Substitutions in a minibinder designed against primosomal replication protein N

The target was primosomal replication protein N from a Gammaproteobacteria bacterium.

Target sequence: MVVNPGNGGQPDNQLVLTGQLLKSAEVRTTPAGIPIARFVIAHQSRRSEAGQVRDVECRMSVVASGQALSAAVRQQPPGTWLKVTGFLSRAGYRAPDLRVALHALKIETVEIPVE

Starting binder sequence: HNANERHAFIMNEEGKLELMDLHKELREEPGKSIAEIRRELMELVAKFLEDYPQYGPELEAFVDKLLQ

Computed backbone of the complex, before any changes:
């Protein structure tokens, strides 16, 4: 399939995932002074796939770069439900090639009444 | 500013954190010479440059700074 950049100018790479913060985010500051928060969200949902309803779960490593995004997640205790919008990139150059992380462009706290 | 330039800049900054972590681990290994540590750090730099070749001189200078 030919990638058509359209009005964004780039190929599509967008992920929206809601999950529960497993542990407090780890925040580090880069040499240029950029705060970067790293955390994991645990997703659970029910999905229709090939005509069957199934339980779906995964854990996703998230990177929140910059003061606004890192501060937003740093305020949140473990267990908080977060809706993260962003894009996928490789997790790191020391990590296996297929391991990815979700780089956040937007983080929202949400209320999930289950449990 | 476009999303690709900002992404590349942030990935380069994350790469510096990876280099700092590797440097710390290598310094804790007994018997590693400075030359051996530099070689391993530059192997990691080479991986970054496959995706972001524009950062070559900057990352080499950063490695040399770590080893001072």
């Amino acid at each position: 399939m030919v990638v058509n950049p359209g009005n964004g100018g780039q190929p599509d790479n967008q992920l929206v995932l809601t999950g529960q913060l497993l542990k407090s985010a780890e925040v580090r500051t880069t040499p240029a002074g950029i705060p970067i928060a790293r955390f994991v969200i645990a997703h659970q949902s029910r999905r229709s796939e090939a005509g069957q309803v199934r339980d779906v779960e995964c854990r996703m490593s998230v990177v929140a770069s910059g003061q606004a995004l890192s501060a937003a997640v740093r305020q949140q205790p473990p267990g908080t439900w977060l809706k993260v919008t962003g894009f996928l990139s490789r997790a790191g150059y020391r990590a296996p090639d297929l391991r990815v992380a979700l780089h956040a462009l937007k983080i929202e706290t949400v209320e999930i009444p289950v449990e | 500013h476009n999303a690709n330039e900002r992404h590349a800049f942030i990935m380069n900054e994350e790469g510096k954190l990876e280099l700092m972590d590797l440097h710390k681990e290598l310094r804790e290994e007994p018997g590693k010479s400075i030359a051996e540590i530099r070689r391993e750090l530059m192997e990691l730099v080479a991986k970054f440059l496959e995706d972001y070749p524009q950062y070559g001189p900057e990352l080499e200078a950063f490695v040399d700074k770590l080893l001072q």

All structures and binding effects described here are computed estimates that would need to be confirmed by experiment.

For binding to the target, p.Lys47Glu was predicted to be detrimental. Lys47, in the binder's second helix, rested against target Tyr93, and glutamate did the same. The contacts therefore did not explain the result, although the charge reversal may have mattered. The starting design remained the running best.

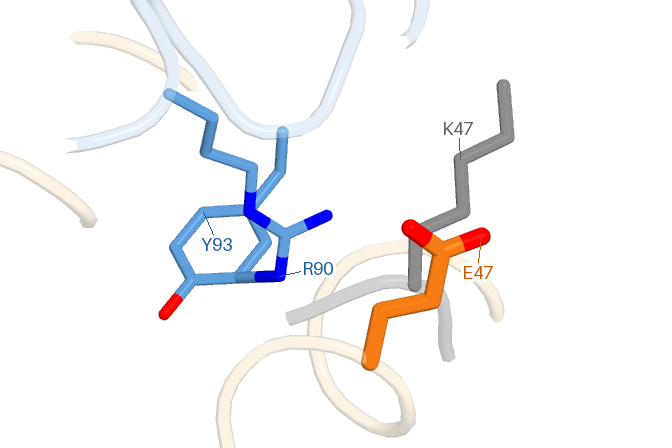
The p.Lys47Glu site with target Arg90 and Tyr93, showing the old side chain in gray, the new one in orange and target residues in blue. Here and below, any dashes link polar atoms that lie close in one sampled model; a bond that most other predictions lack is treated as absent in the text.

The p.Asn4Thr variant and the running best were predicted to bind about equally. Neither side chain, near the start of the binder's first helix, made steady contact with the target. The substitution was not kept.

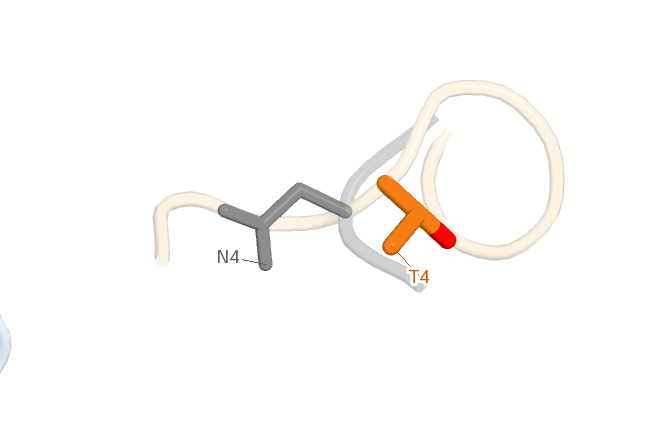
The p.Asn4Thr site, with the old binder laid onto the new pose and no target residue close enough to draw.

The substitution p.Glu25Arg was expected to weaken binding. Glu25, in the first helix, formed a salt bridge with target Arg94. Arginine instead put two positive charges close together, probably exchanging attraction for repulsion, and binder Asp51 lost its packing against target Tyr93. Glu25 was retained.

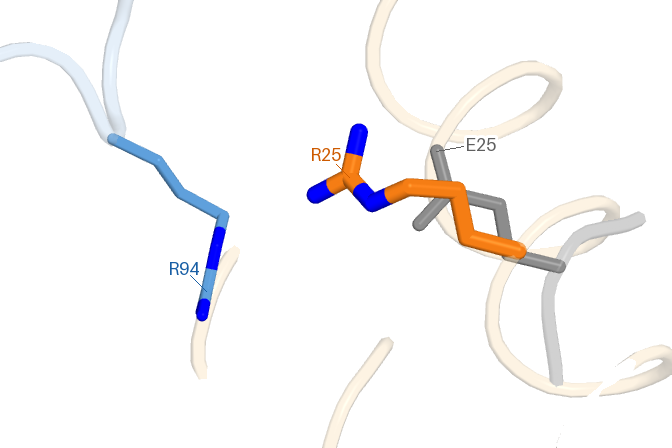
The p.Glu25Arg site with target Arg94.

With p.Glu14Met applied, modelled binding was enhanced. Glu14, in the first helix, touched target Ile36 and formed a salt bridge with Arg38. Methionine gave up the bridge but reached Val63 and His103 as well as Ile36, while binder Glu18 gained packing against target Arg94. A flexible, nonpolar side chain apparently suited this largely hydrophobic patch better than a charged one. This variant became the running best.

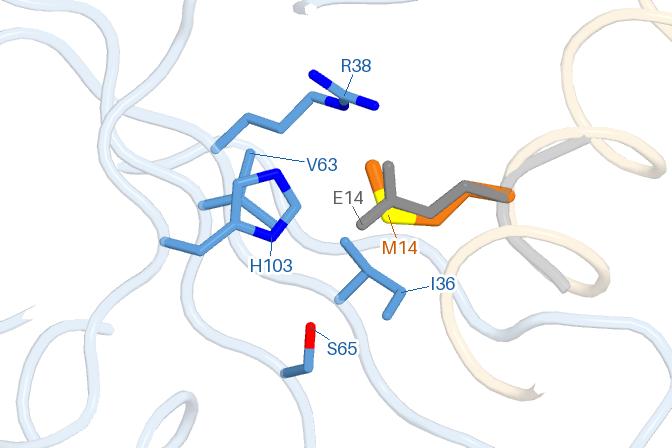
The p.Glu14Met site with target Ile36, Arg38, Val63, Ser65 and His103.

The p.Lys47Pro variant, built from the new running best, was predicted to be the weaker binder. Proline lost the lysine's contact with target Tyr93. Binder Val45 moved against that tyrosine, but Asp51 lost both its hydrogen bond and its packing there, and Glu18 no longer lay against target Arg94. Proline lacks a backbone amide hydrogen and may have distorted the second helix. The variant was set aside.

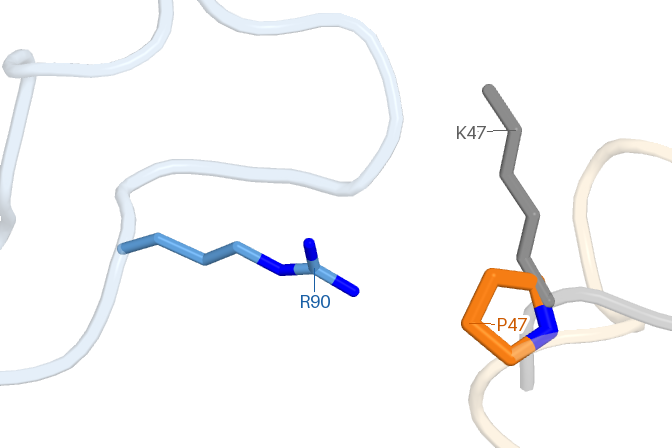
The p.Lys47Pro site with target Arg90, with the old binder laid onto the new pose.

The computed effect of p.Phe48Leu on binding was roughly neutral. Leucine preserved this second-helix position's contact with target Tyr93, suggesting that an aromatic ring was not essential. Elsewhere, binder Phe9 reached target Ala32, Met11 replaced Met14 against target His103, and Asp51 formed a salt bridge with target Arg90, while Glu18 lost its packing against target Arg94. These shifts may have offset one another. Phe48 was retained.

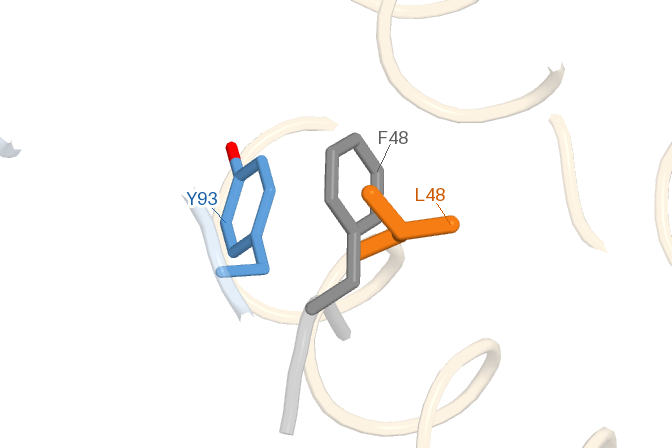
The p.Phe48Leu site with target Tyr93.

Compared with the running best, the p.Glu18Ala variant was predicted to bind far more weakly. From the first helix, Glu18 lay along the target loop of Gly92, Tyr93 and Arg94 and hydrogen-bonded to the backbone of the latter two. Alanine, which is short and has no polar side-chain atoms, made no steady contact, and binder Met14 lost touch with target His103. The loss of this loop anchor probably explained the result, and the variant was discarded.

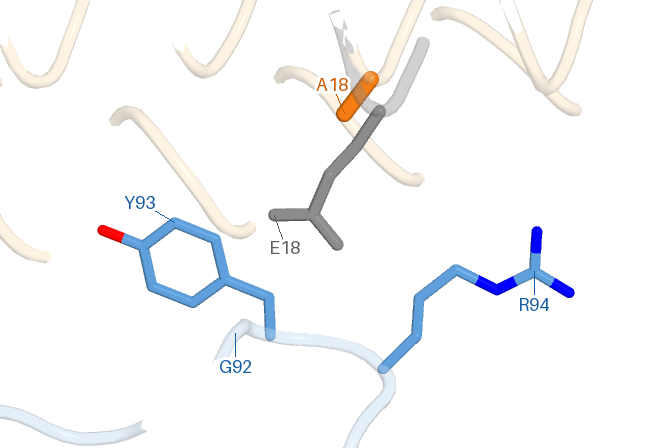
The p.Glu18Ala site with target Gly92, Tyr93 and Arg94.

The substitution p.Glu18Asn was expected to weaken binding greatly. Asparagine made none of the glutamate's loop contacts and only grazed target Arg38. The pose shifted: binder Glu13 gained contact with target Ile34, but His7, Met14 and Leu44 parted from target Phe87, His103 and Arg94, respectively. Polarity alone seemed insufficient without the reach and charge of glutamate, which was retained.

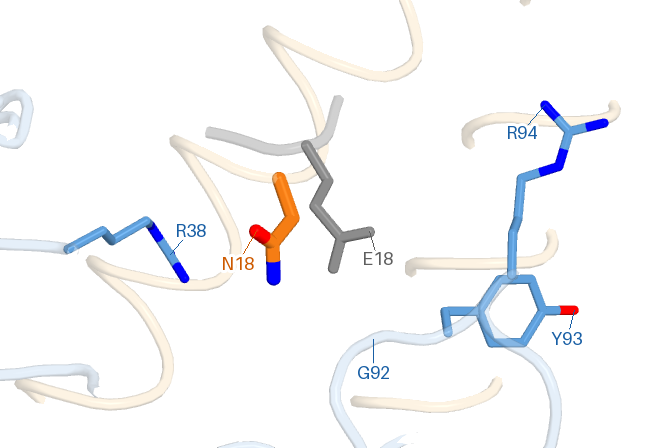
The p.Glu18Asn site with target Arg38, Gly92, Tyr93 and Arg94.

With p.Glu13Ile applied, predicted binding was sharply reduced. Glu13, in the first helix, sat against target Thr30 and Ala32, hydrogen-bonding to Thr30 and to the Ala32 backbone. The variant could not be placed on the target with confidence, so its contacts were unknown. Isoleucine's side chain cannot form hydrogen bonds, which was a plausible cause. The substitution was rejected.

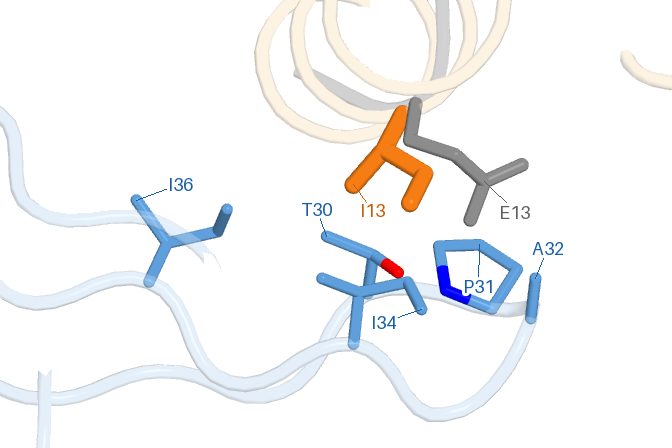
The p.Glu13Ile site with target Thr30, Pro31, Ala32, Ile34 and Ile36, with the variant laid onto the earlier design's pose.

The p.Glu36Asp variant was computed to be neither appreciably stronger nor weaker than the running best. This second-helix position had no lasting target contact with either residue, and the shorter side chain preserved the charge. The substitution was not carried forward.

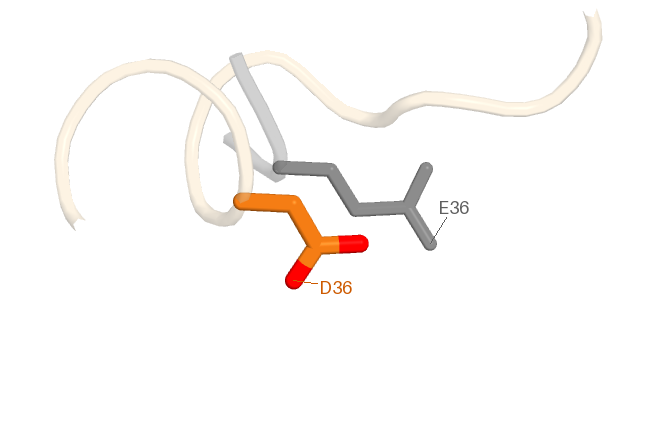
The p.Glu36Asp site, with no target residue close enough to draw.

For binding to the target, p.Glu18Phe was predicted to be highly detrimental. The ring only brushed target Arg38 and Ala91, and the hydrogen bonds to the loop backbone disappeared. Binder Met14, Leu44 and Phe48 also lost contact with target His103, Arg94 and Tyr93, respectively. Bulk seemed no more able than a small or neutral polar side chain to replace the carboxylate, and Glu18 stayed.

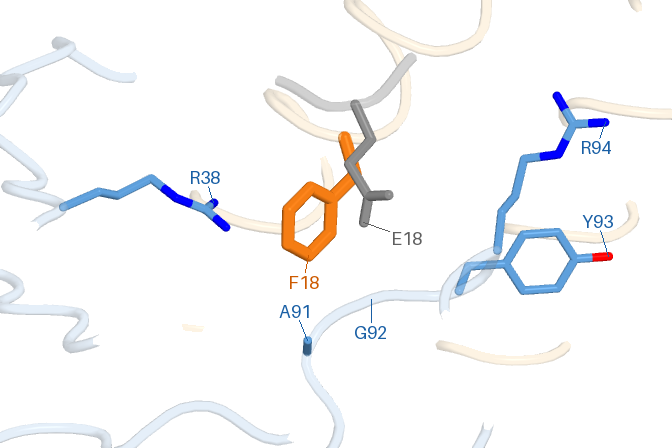
The p.Glu18Phe site with target Arg38 and Ala91 through Arg94.

Against the running best, the p.Glu13Met variant was modelled as binding much more weakly. Methionine still touched target Thr30, but lost the contact with Ala32 and both of the glutamate's hydrogen bonds. A long, flexible side chain was apparently not enough where the target offered polar partners. The variant was dropped.

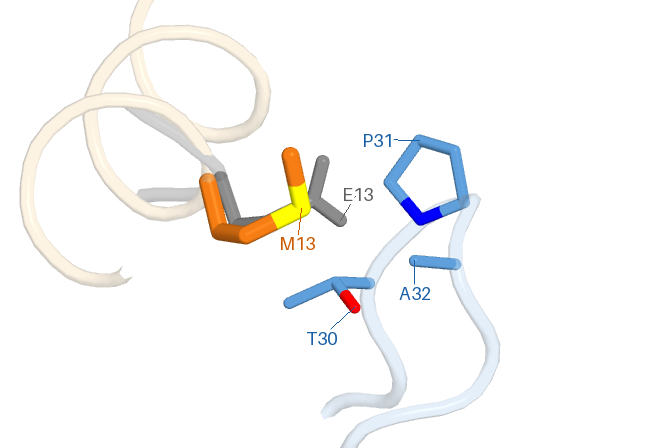
The p.Glu13Met site with target Thr30, Pro31 and Ala32.

The substitution p.Leu22Asp was expected to impair binding severely. Leu22, in the first helix, lay against target Arg94. Although aspartate might in principle pair with arginine, the variant yielded no reliable pose, leaving the cause uncertain. It may have removed useful nonpolar packing or crowded negative charge between binder Glu18, Asp21 and Glu25. Leu22 was retained.

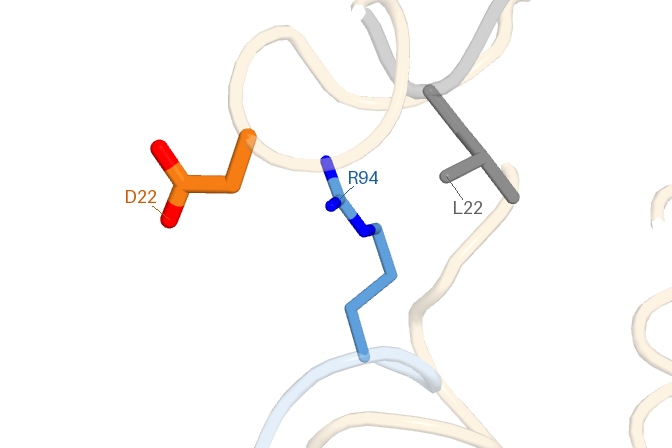
The p.Leu22Asp site with target Arg94, with the variant laid onto the earlier design's pose.

With p.Gly15Phe applied, computed binding was enhanced. Gly15, in the first helix, made no steady target contact, whereas phenylalanine reached target Tyr93. Binder Glu13 also gained contact with target Ile34. The ring probably filled unused space beside the tyrosine, and replacing flexible glycine may have steadied the helix. This variant, which also carried Met14, became the running best.

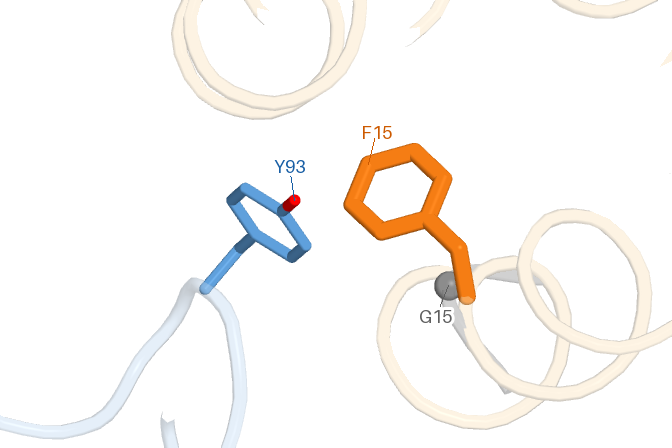
The p.Gly15Phe site with target Tyr93.

The p.Lys47Pro variant was rebuilt from this running best and was predicted to be much the weaker binder. Here Lys47 made only glancing contact with target Tyr93, and proline settled against it. However, binder Asp51 lost its packing with Tyr93, and Glu13 lost contact with target Ile34. Proline had thus fared worse whether or not it touched the tyrosine, consistent with a disturbed second helix. Lys47 was retained.

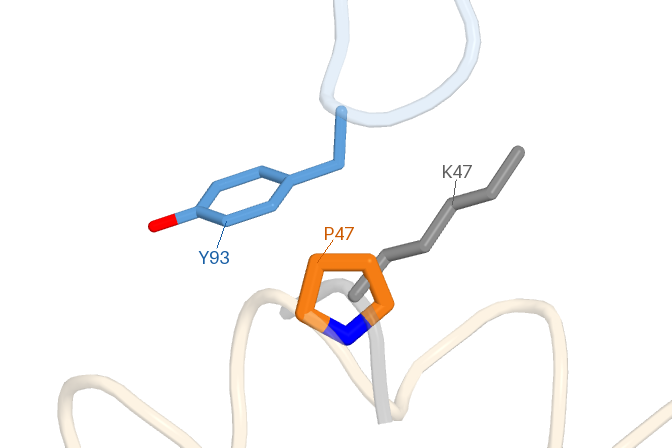
The p.Lys47Pro site with target Tyr93.

The predicted effect of p.Asn2Ser on binding was essentially neutral. Both small polar residues, in the binder's N-terminal loop, lacked steady contact with the target. The running best was unchanged.

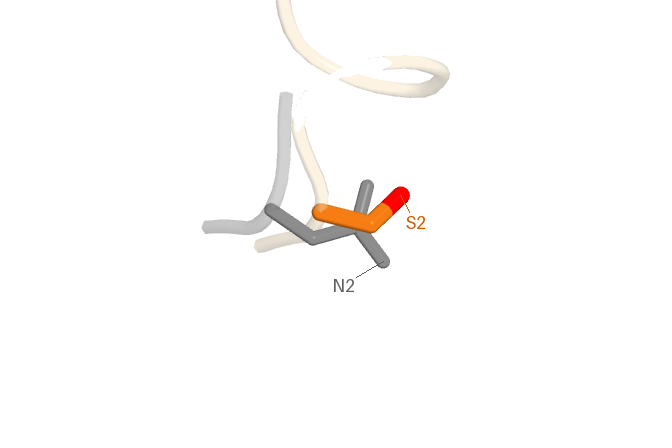
The p.Asn2Ser site, with no target residue close enough to draw.

Relative to the running best, the p.Glu13His variant was predicted to bind far more weakly. Histidine preserved the packing against target Thr30, Ala32 and Ile34 but made neither of the glutamate's hydrogen bonds. Together with the isoleucine and methionine variants, this suggested that occupying the site mattered less than supplying the carboxylate. The substitution was not adopted.

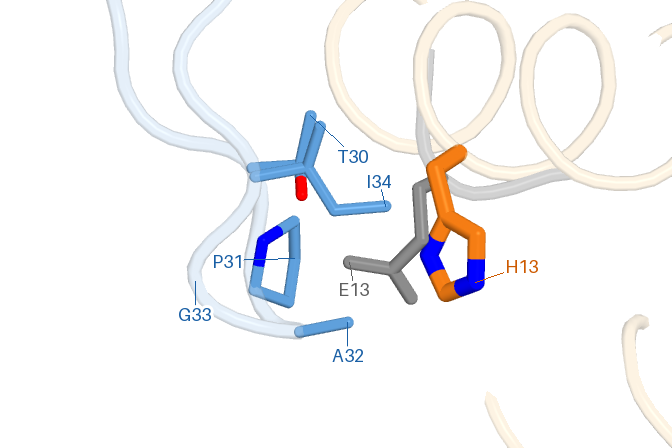
The p.Glu13His site with target Thr30 through Ile34.

The overall best design was p.Glu14Met + p.Gly15Phe. It was predicted to bind far better than the starting design, and its interface was modelled with confidence.

Final binder sequence: HNANERHAFIMNEMFKLELMDLHKELREEPGKSIAEIRRELMELVAKFLEDYPQYGPELEAFVDKLLQ

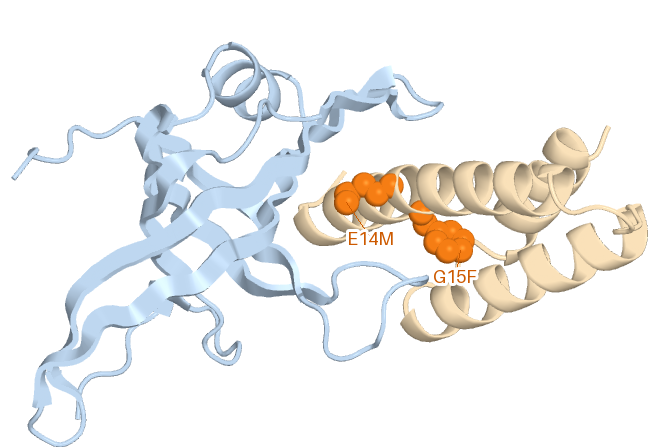
The whole final complex, with the target in pale blue, the binder in pale orange and the side chains introduced by p.Glu14Met + p.Gly15Phe as orange spheres.

For this target, the predictions favored a first helix anchored to two loops by glutamates: binder Glu13 at target Thr30 and the Ala32 backbone, and binder Glu18 at the backbone of target Tyr93 and Arg94. Every replacement tried at either position was predicted to be far worse. Between these anchors, nonpolar side chains were favored, with Met14 against target Ile36 and Val63 on the strands and Phe15 against target Tyr93. Binder Leu44, Phe48 and Asp51 also surrounded that tyrosine, and leucine served about as well as phenylalanine at position 48. Target Arg94 was best met by nonpolar Leu22 and acidic Glu25, while binder Asp21, which was never varied, paired with target Arg28. The predictions argued against aspartate at binder position 22, arginine at 25, and proline or glutamate at 47, and showed little to gain from conservative changes at the non-contacting positions 2, 4 and 36.